# Substitutions in a minibinder against a Spirosoma CHAD domain-containing protein

The target was a CHAD domain-containing protein from Spirosoma.

Target sequence: MTPYECVLSKKLTQAIELTDNLSTLVKSIGNKTVDEEPILQALIRQIEATNQQFDNQLLRYRDLYEKRMRLSNGTDGCIKQLTDKLWEDIDYQFKDGTLTNDLIKSLHRKINRLPLHTFPIDKRKPVLHKDVRLHEDTYALLGRYFSWLVDLLPMINFTPVRSAYCLHELRLRASQFNALSQQAMVESEKLRSMQFAQNQLYKQLNQAMSVARGRLQLYKREAQRTIK

Starting minibinder: MAEALRRLFKGDPDDRREMFRLLIKMYDALKDDPEFQKFAKLFMKLFDSDDPPDEDDLREVFKLFDAVLEKFEKLEAERRRR

Modelled complex:
């Protein structure tokens, strides 16, 4: 359990204990209604459901993110590897400093310089959605630059050395990567929305717990006066 | 015209391919023209940069693009009459 998970788990545990204490007190005072109890119970149930949904969404987003990482760098046929091989062939064949050669050279440099980060969410810390968006934008740029590179290839009469570098296969790879990256972006936005909802529920829980603690203390004083 | 150049950076595939095709045709026709050389230098500065483009540079590159496109269209009209 991480330090951040530990804090959230403790708050939920405290809310459950407070609800149990209120329930016990309600029974001891002969069916008098305590409005704070059902409010706490509803919030606890909502938070538990929201936490489960968030955890499931995090796993889904991580899976997509890691698939995209493998397509980007470090595996056979990844975009960075394909781009290096294509540039080697193009630089050898077309060294006259044409505008097309300059554009492809620029795209090769852009693809290689992109800082492709590992999965940005650590449950030990609050999720920094600005960082998540930065990483998503970086992968979207990779897909964009590769698509631009592939669009330029037929304009230079490029002759591929290997069948994996035929225009059809390269266009397919670009399309598959961009679809995966778009899906990852969508799932990251769902995760952001879920965390916002989670945070709002914990705010409401803190407020409800504060009121309930005050009520419990008042009733304990009254119970002590009755015993005297 | 300026809108077409902005579309290149937004990544609409059909507009992007047409813009690249146009740029290459303009290069083939105008590579020795001083105004095209100025355009190409500024365009490649902006294309190569990872930073958001400076507003003044964007205005200048669009102004140069319009001027170079007019020269290119004039040359193409002359070629059709032959």
């Amino acid at each position: 359990m991480t330090p951040y998970e530990c804090v959230l788990s403790k708050k939920l545990t405290q809310a459950i204990e407070l609800t149990d204490n209120l329930s016990t007190l309600v029974k001891s005072i002969g069916n008098k209604t305590v409005d704070e109890e059902p409010i706490l119970q509803a919030l606890i149930r909502q938070i538990e459901a929201t936490n489960q949904q968030f955890d499931n969404q995090l796993l889904r987003y991580r899976d997509l993110y890691e698939k995209r990482m493998r397509l980007s760098n470090g595996t056979d046929g990844c975009i960075k590897q394909l781009t290096d091989k294509l540039w080697e062939d193009i630089d050898y064949q077309f060294k006259d400093g044409t505008l097309t050669n300059d554009l492809i050279k620029s795209l090769h440099r852009k693809i290689n310089r992109l800082p492709l980060h590992t999965f940005p969410i650590d449950k030990r810390k609050p999720v920094l959605h600005k960082d998540v968006r930065l990483h998503e934008d970086t992968y979207a740029l990779l897909g964009r630059y590769f698509s631009w590179l592939v669009d330029l290839l037929p304009m230079i009469n490029f002759t591929p050395v290997r069948s994996a570098y035929c225009l059809h296969e390269l266009r397919l790879r670009a399309s598959q990567f961009n679809a995966l990256s778009q899906q990852a972006m969508v799932e990251s936005e769902k995760l952001r929305s879920m965390q916002f909802a989670q945070n709002q529920l914990y705010k409401q829980l803190n407020q409800a717990m504060s009121v309930a603690r005050g009520r419990l203390q008042l009733y304990k004083r009254e119970a002590q006066r009755t015993i005297k | 015209m300026a809108e077409a150049l902005r579309r290149l950076f937004k990544g609409d595939p059909d507009d992007r391919r047409e813009m690249f095709r146009l740029l290459i045709k303009m290069y083939d026709a105008l590579k020795d023209d001083p105004e095209f050389q100025k355009f190409a230098k500024l365009f490649m500065k902006l294309f190569d940069s990872d930073d958001p483009p400076d507003e003044d540079d964007l205005r200048e590159v669009f102004k140069l693009f319009d001027a170079v496109l007019e020269k290119f269209e004039k040359l193409e009209a002359e070629r059709r009459r032959r």

All structures and outcomes described here were computed, and none was measured experimentally.

## 1. F20V and S49G

In the starting binder, which was the first template, Phe20 on helix 2 lay against the target's Leu103, Trp148, Asp151, Leu152 and Met155. The binder's loop residue Ser49 made a backbone hydrogen bond to the target's Lys110.

The design ranked far worse, and the model could not place it reliably. Valine is probably too short to cover that largely hydrophobic patch, although glycine may also have loosened the loop.

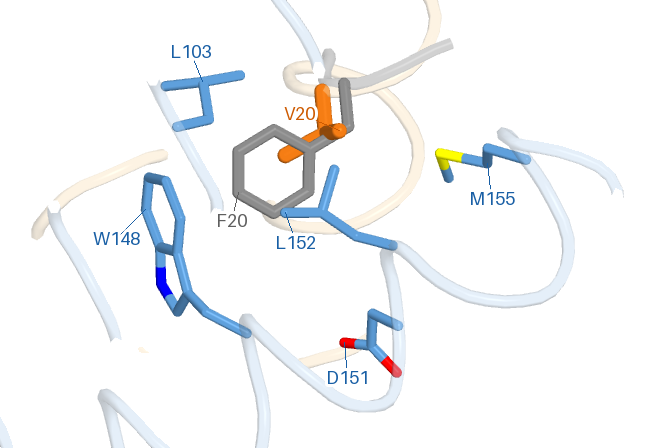
F20V beside target Leu103, Trp148, Asp151, Leu152 and Met155, with the old side chain gray, the new one orange and target residues blue. Throughout, dashed lines are the polar contacts of just the one model drawn; the text follows the consensus of the predictions, so the two can differ.

## 2. R16M

The binder's Arg16, on helix 2, rested against the target's Trp148 and formed a salt bridge with Asp151.

This substitution was predicted to strengthen binding, and the design became the template. Met16 gave up the salt bridge but stayed on Trp148, while the backbone of binder Gly11 gained a hydrogen bond to target Arg144. A flexible, uncharged side chain may suit the indole ring better, and neighbouring Arg17 still paired with Asp151.

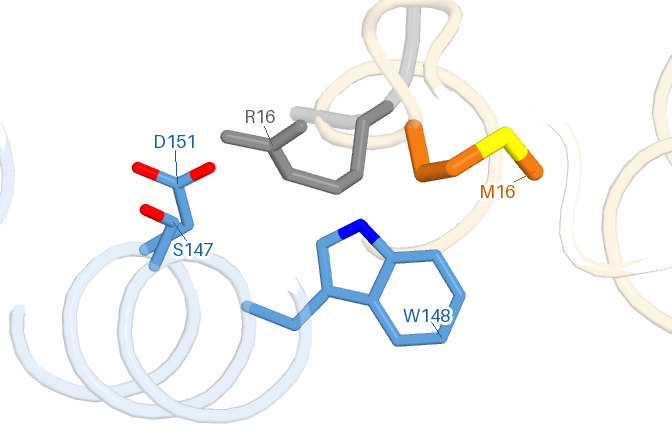
R16M with target Ser147, Trp148 and Asp151.

## 3. L8I

Leu8, on the binder's first helix, only grazed the target's Trp148.

The ranking was essentially unchanged, so the template stayed. Ile8 made no persistent target contact, suggesting that the glancing touch had contributed little.

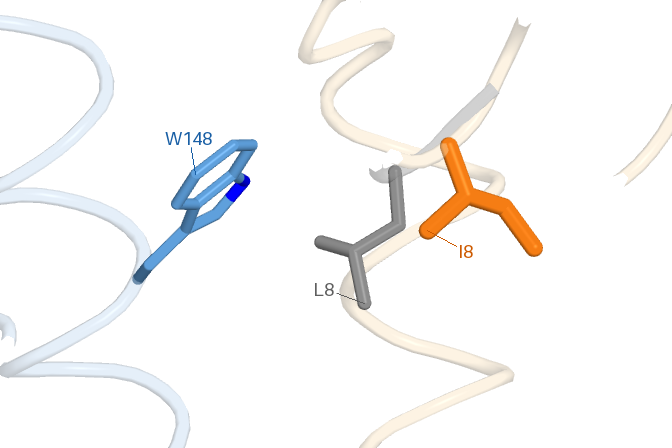
L8I near target Trp148.

## 4. D12A, L23F and F43N

These binder residues were all marginal to the interface: Asp12 in a loop brushed the target's Trp148, Leu23 on helix 2 brushed Leu99, and Phe43 on helix 3 brushed Leu103.

The combination came out far behind in the prediction, with no dependable binding arrangement. Such faint contacts do not explain the loss. Enlarging one hydrophobic residue and making another polar may have disturbed the binder's own helical packing.

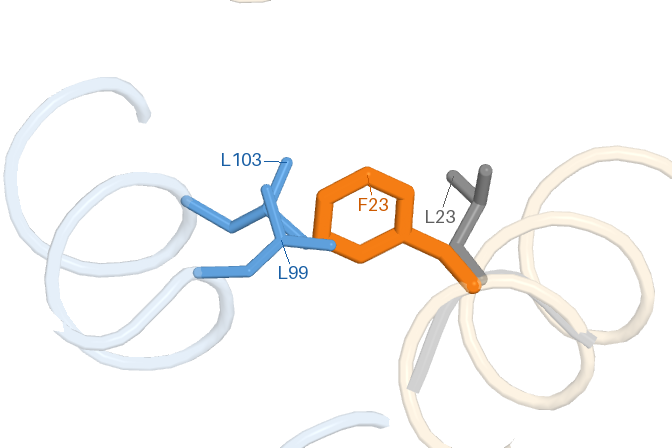
L23F, overlaid on the template's pose, with target Leu99 and Leu103.

## 5. F47P

The binder's Phe47, on helix 3, nestled against the target's Leu103, Ser106, Leu107 and Lys110, and its backbone hydrogen-bonded to Lys110.

By the model, this design was far less likely to bind, and its position on the target was uncertain. Proline removes the aromatic ring and lacks the amide hydrogen that a helix needs, so both the contact and its support probably suffered.

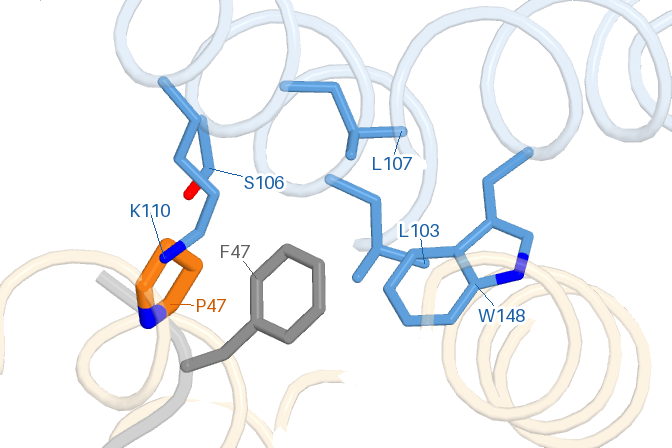
F47P, overlaid on the template's pose, with target Leu103, Ser106, Leu107, Lys110 and Trp148.

## 6. P13W, R17L and L23W

All three positions lay on the binder's helix 2. Arg17 paired with the target's Asp151 and leaned on Met155, while Pro13 and Leu23 skimmed Arg144 and Leu99, respectively.

The design ranked far below the template, and no trustworthy complex emerged. Leucine cannot form a salt bridge, and the tryptophans may have been too bulky, but these effects could not be separated.

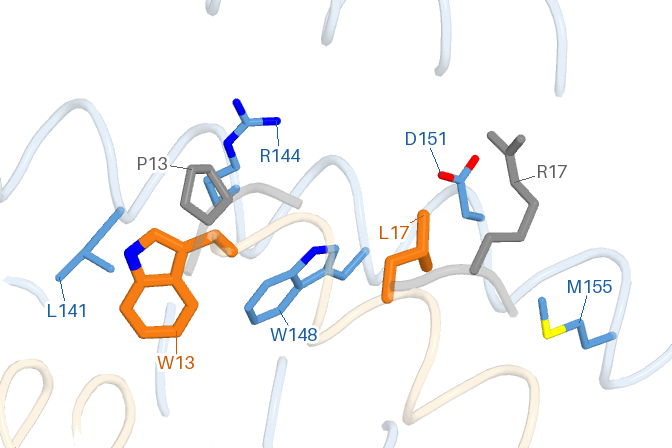
P13W and R17L with target Leu141, Arg144, Trp148, Asp151 and Met155.

## 7. R17K and F47W

Here the binder's Arg17, the partner of target Asp151 and Met155, was replaced along with Phe47, which sat against target Leu103, Ser106, Leu107 and Lys110.

Together they were predicted to weaken binding greatly. Lys17 touched Asp151 without forming the salt bridge. Trp47 hydrogen-bonded to Ser106 and contacted Lys110 and Trp148, but left both leucines. Chemically conservative substitutions had evidently not preserved the fit.

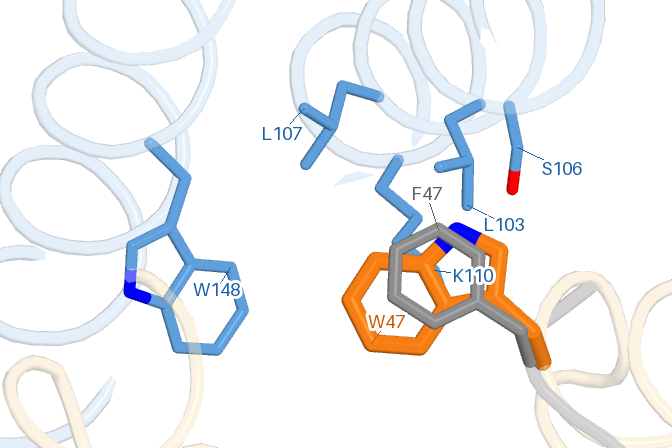
F47W, in the design also carrying R17K, with target Leu103, Ser106, Leu107, Lys110 and Trp148.

## 8. F47W

This design changed only the binder's Phe47, the ring beside target Leu103, Ser106, Leu107 and Lys110.

It ranked worse, though less severely than design 7, implying that R17K had added to that loss. Trp47 kept both leucines this time, reached Trp148 and hydrogen-bonded to Ser106. The contacts offer no clear explanation, but the larger ring may have fitted less comfortably.

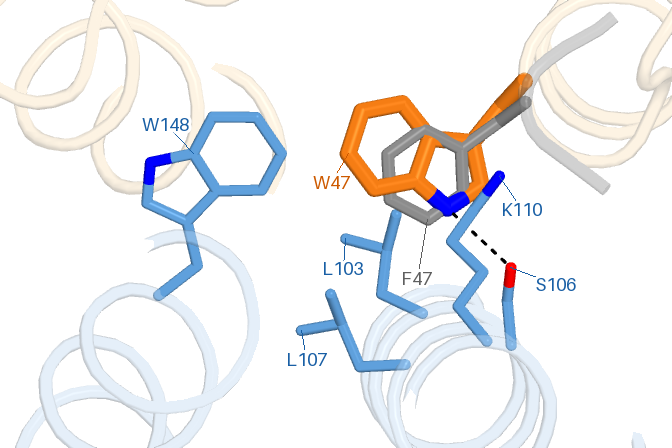
F47W alone, with target Leu103, Ser106, Leu107, Lys110 and Trp148.

## 9. P13S and A40R

The binder's Pro13 lay at the fringe of target Arg144, and Ala40 on helix 3 had no lasting target contact.

The pair came out ahead in the prediction and was carried into the template. Arg40 formed a salt bridge with the target's Asp102, hydrogen-bonded to the backbone of Gly97 and Thr98, and lay along Leu99, which binder Met44 no longer touched. Ser13 only brushed Trp148. Arginine's reach and charge offer the likelier explanation, although neither substitution was tested alone.

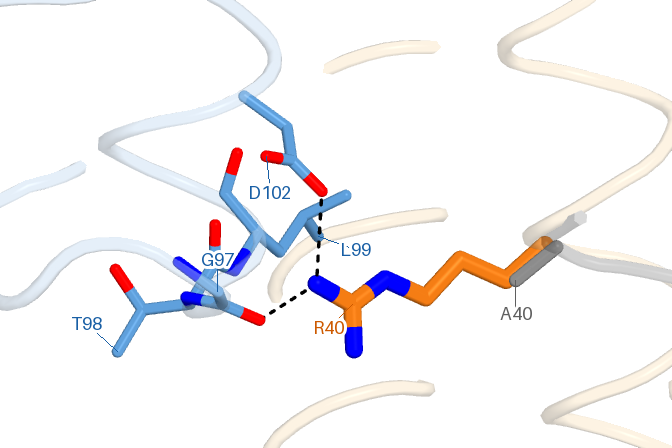
A40R with target Gly97, Thr98, Leu99 and Asp102.

## 10. F20M

In this template, the binder's Phe20 spanned the target's Leu103, Trp148, Leu152 and Met155.

Methionine made the design less likely to bind, by the model. It retained Trp148 and Leu152 but lost Leu103 and Met155. Hydrophobicity alone was apparently insufficient, as a narrow chain covers less of this patch than a flat ring.

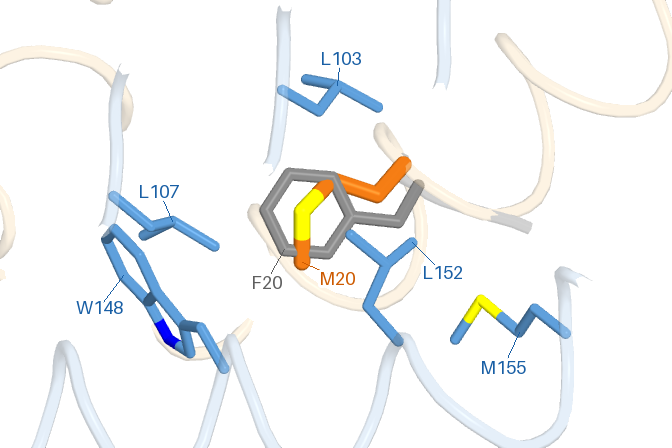
F20M with target Leu103, Leu107, Trp148, Leu152 and Met155.

## 11. F47E

The binder's Phe47 now contacted the target's Trp148 as well as Leu103, Ser106, Leu107 and Lys110.

The design fell far behind in the prediction. Glu47 made a salt bridge with Lys110 and a hydrogen bond to Ser106, but lost the leucines and Trp148, and contacts along helix 2 shifted. The polar interactions probably could not repay the loss of hydrophobic burial.

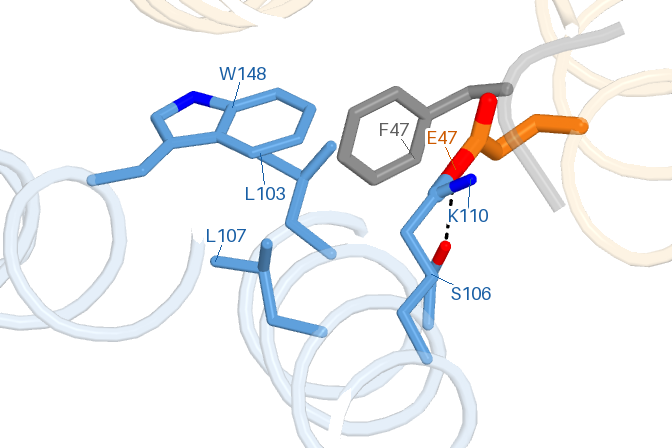
F47E with target Leu103, Ser106, Leu107, Lys110 and Trp148.

## 12. L8V, D15G and I24L

The binder's Leu8 and Asp15 had no consistent target contact, whereas Ile24 on helix 2 touched the target's Met155.

This design ranked better and became the template with all three substitutions. Leu24 reached both Met155 and Ile156, and binder Asp48 gained a salt bridge to target Arg113. Val8 and Gly15 stayed clear of the target. Leucine's shape may suit this hydrophobic edge, but indirect help from the other two could not be excluded.

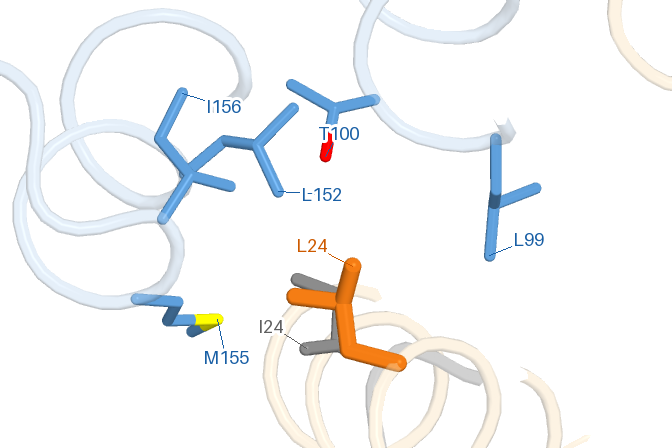
I24L with target Leu99, Thr100, Leu152, Met155 and Ile156.

## 13. R17E, F20M and R40S

The binder's Arg17 and Arg40 formed salt bridges with the target's Asp151 and Asp102, respectively. Phe20 covered the patch around target Leu103, Trp148, Leu152 and Met155.

The prediction was for much weaker binding. Glu17 put a negative charge near Asp151, Met20 held only the leucines, and Ser40 lost touch with the target. F20M had already been unfavorable alone, and the repulsion and lost arginine contacts plausibly compounded it.

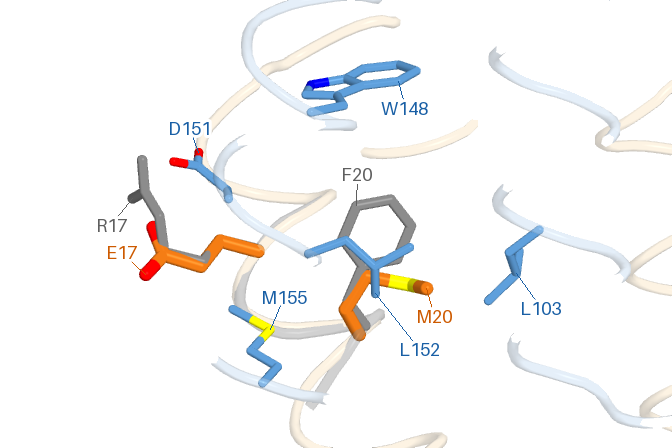
F20M and R17E with target Leu103, Trp148, Asp151, Leu152 and Met155.

## 14. E70A

Glu70, on the binder's fourth helix, lay away from the target.

The design came out about level with the template, which was retained. Ala70 made no contact either, as expected so far from the interface.

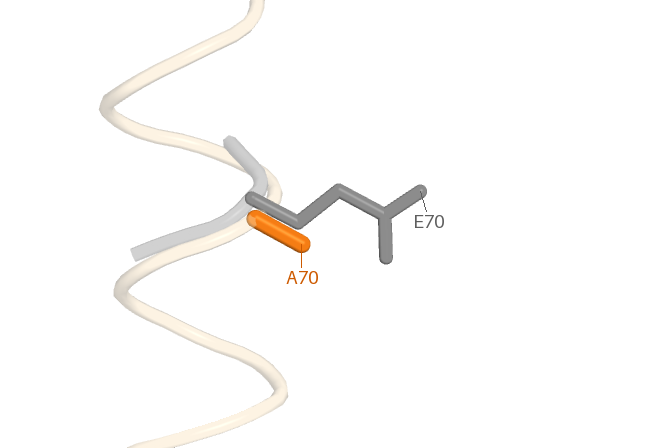
E70A, with no target residue close enough to be drawn.

## 15. M16Y and L30I

On the binder's helix 2, Met16 rested against the target's Trp148, while Leu30 made no regular target contact.

These substitutions were predicted to weaken binding. Tyr16 kept Trp148 and hydrogen-bonded to Asp151, and Ile30 stayed off the target. However, a hydrogen bond that binder Ser13 made to Trp148 in the template disappeared. The rigid tyrosine may have crowded that corner, though L30I could also have contributed.

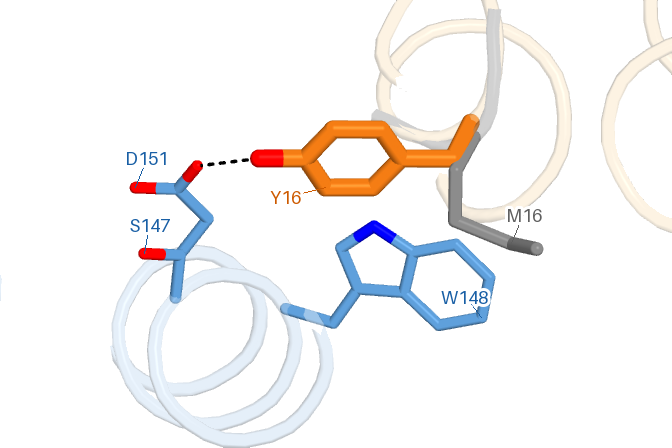
M16Y with target Ser147, Trp148 and Asp151.

## 16. M16Y and D48S

The binder's Met16, beside target Trp148, was changed together with Asp48 on helix 3. That aspartate hydrogen-bonded to the target's Ser106 and formed salt bridges with Arg109 and Arg113.

The design ranked below the template. Ser48 kept the bond to Ser106 but neither salt bridge, probably a poor trade on this basic surface. Tyr16 remained on Trp148, and Ser13 again lost its hydrogen bond, so either substitution could have been responsible.

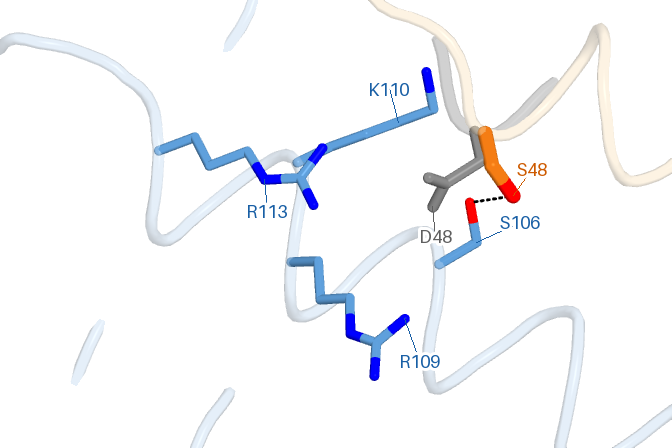
D48S with target Ser106, Arg109, Lys110 and Arg113.

## 17. R17P

The binder's Arg17, early in helix 2, still paired with the target's Asp151 and touched Met155.

Predicted binding was about the same, and the template was kept. Pro17 touched Asp151 without a salt bridge. Binder Ser13 now contacted target Arg144 and bonded to Trp148 through its backbone, while Leu24 gained target Leu99. These adjustments may have compensated, and proline is often tolerated near the start of a helix. The salt bridge thus appeared dispensable in this template.

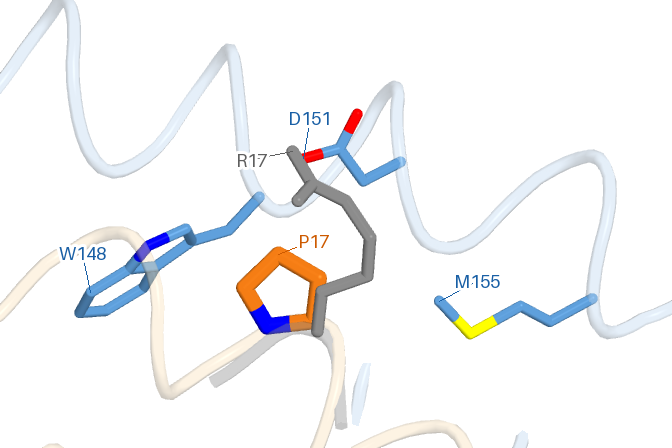
R17P with target Trp148, Asp151 and Met155.

## 18. S13Y, M16Y and R21F

Along the binder's helix 2, Ser13 hydrogen-bonded to the target's Trp148, Met16 lay against the same ring, and Arg21 touched Met155.

By the model, this design was less likely to bind. Tyr13 contacted Ser147 and Trp148 and hydrogen-bonded to Asp151, while Tyr16 and Phe21 kept their positions' partners. The hydrogen bond to Trp148 was gone, and binder Phe20 lost Met155. The added rings may have hindered the helix from seating closely.

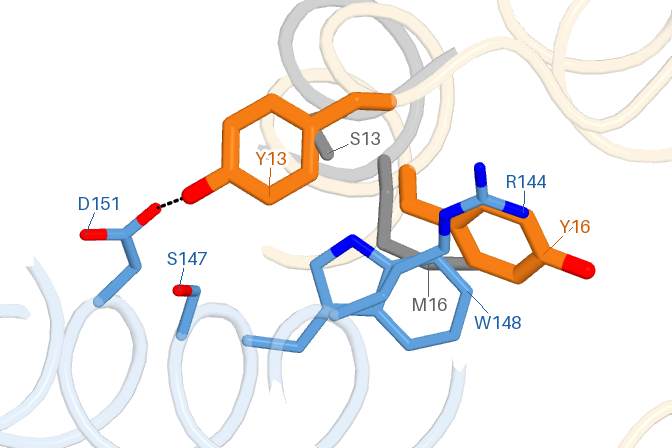
S13Y and M16Y with target Arg144, Ser147, Trp148 and Asp151.

## The final design and what the target wants

Design 12 was the best overall, carrying L8V, P13S, D15G, R16M, I24L and A40R. It ranked far better than the starting binder, and its interface was predicted with confidence.

Final minibinder: MAEALRRVFKGDSDGMREMFRLLLKMYDALKDDPEFQKFRKLFMKLFDSDDPPDEDDLREVFKLFDAVLEKFEKLEAERRRR

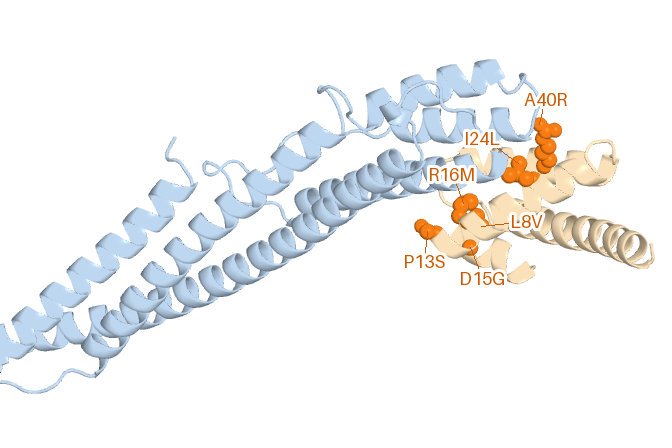
The whole final complex, with the target pale blue, the binder pale orange and side chains that differ from the start as orange spheres.

The predictions favored a hydrophobic centre anchored by two binder phenylalanines. Phe20 covered the target's Leu103, Trp148, Leu152 and Met155, while Phe47 lay against Ser106, Leu107, Lys110 and Trp148. Every design that replaced either ranked worse, even when it gained hydrogen bonds or a salt bridge.

Around them, the model preferred methionine to arginine at binder position 16, beside target Trp148. Serine at 13 and leucine at 24, the latter against target Met155 and Ile156, arrived in favorable combinations. The binder's Tyr27 and Met44 extended the contact over target Thr98, Leu99, Asp102 and Leu103.

At the rim, the favored designs matched the target's charges. Binder Arg40 faced Asp102, Asp48 faced Arg109 and Arg113, and Asp50 also paired with Arg113. Binder Arg17 met Asp151, although proline did about as well there.

The predictions argued against proline or glutamate at binder position 47 and, less directly because other substitutions accompanied them, against an acid at 17, tyrosine at 16 and extra bulk at 13 or 23. Modest substitutions at 8 and 70, which made little or no target contact, left the ranking essentially unchanged.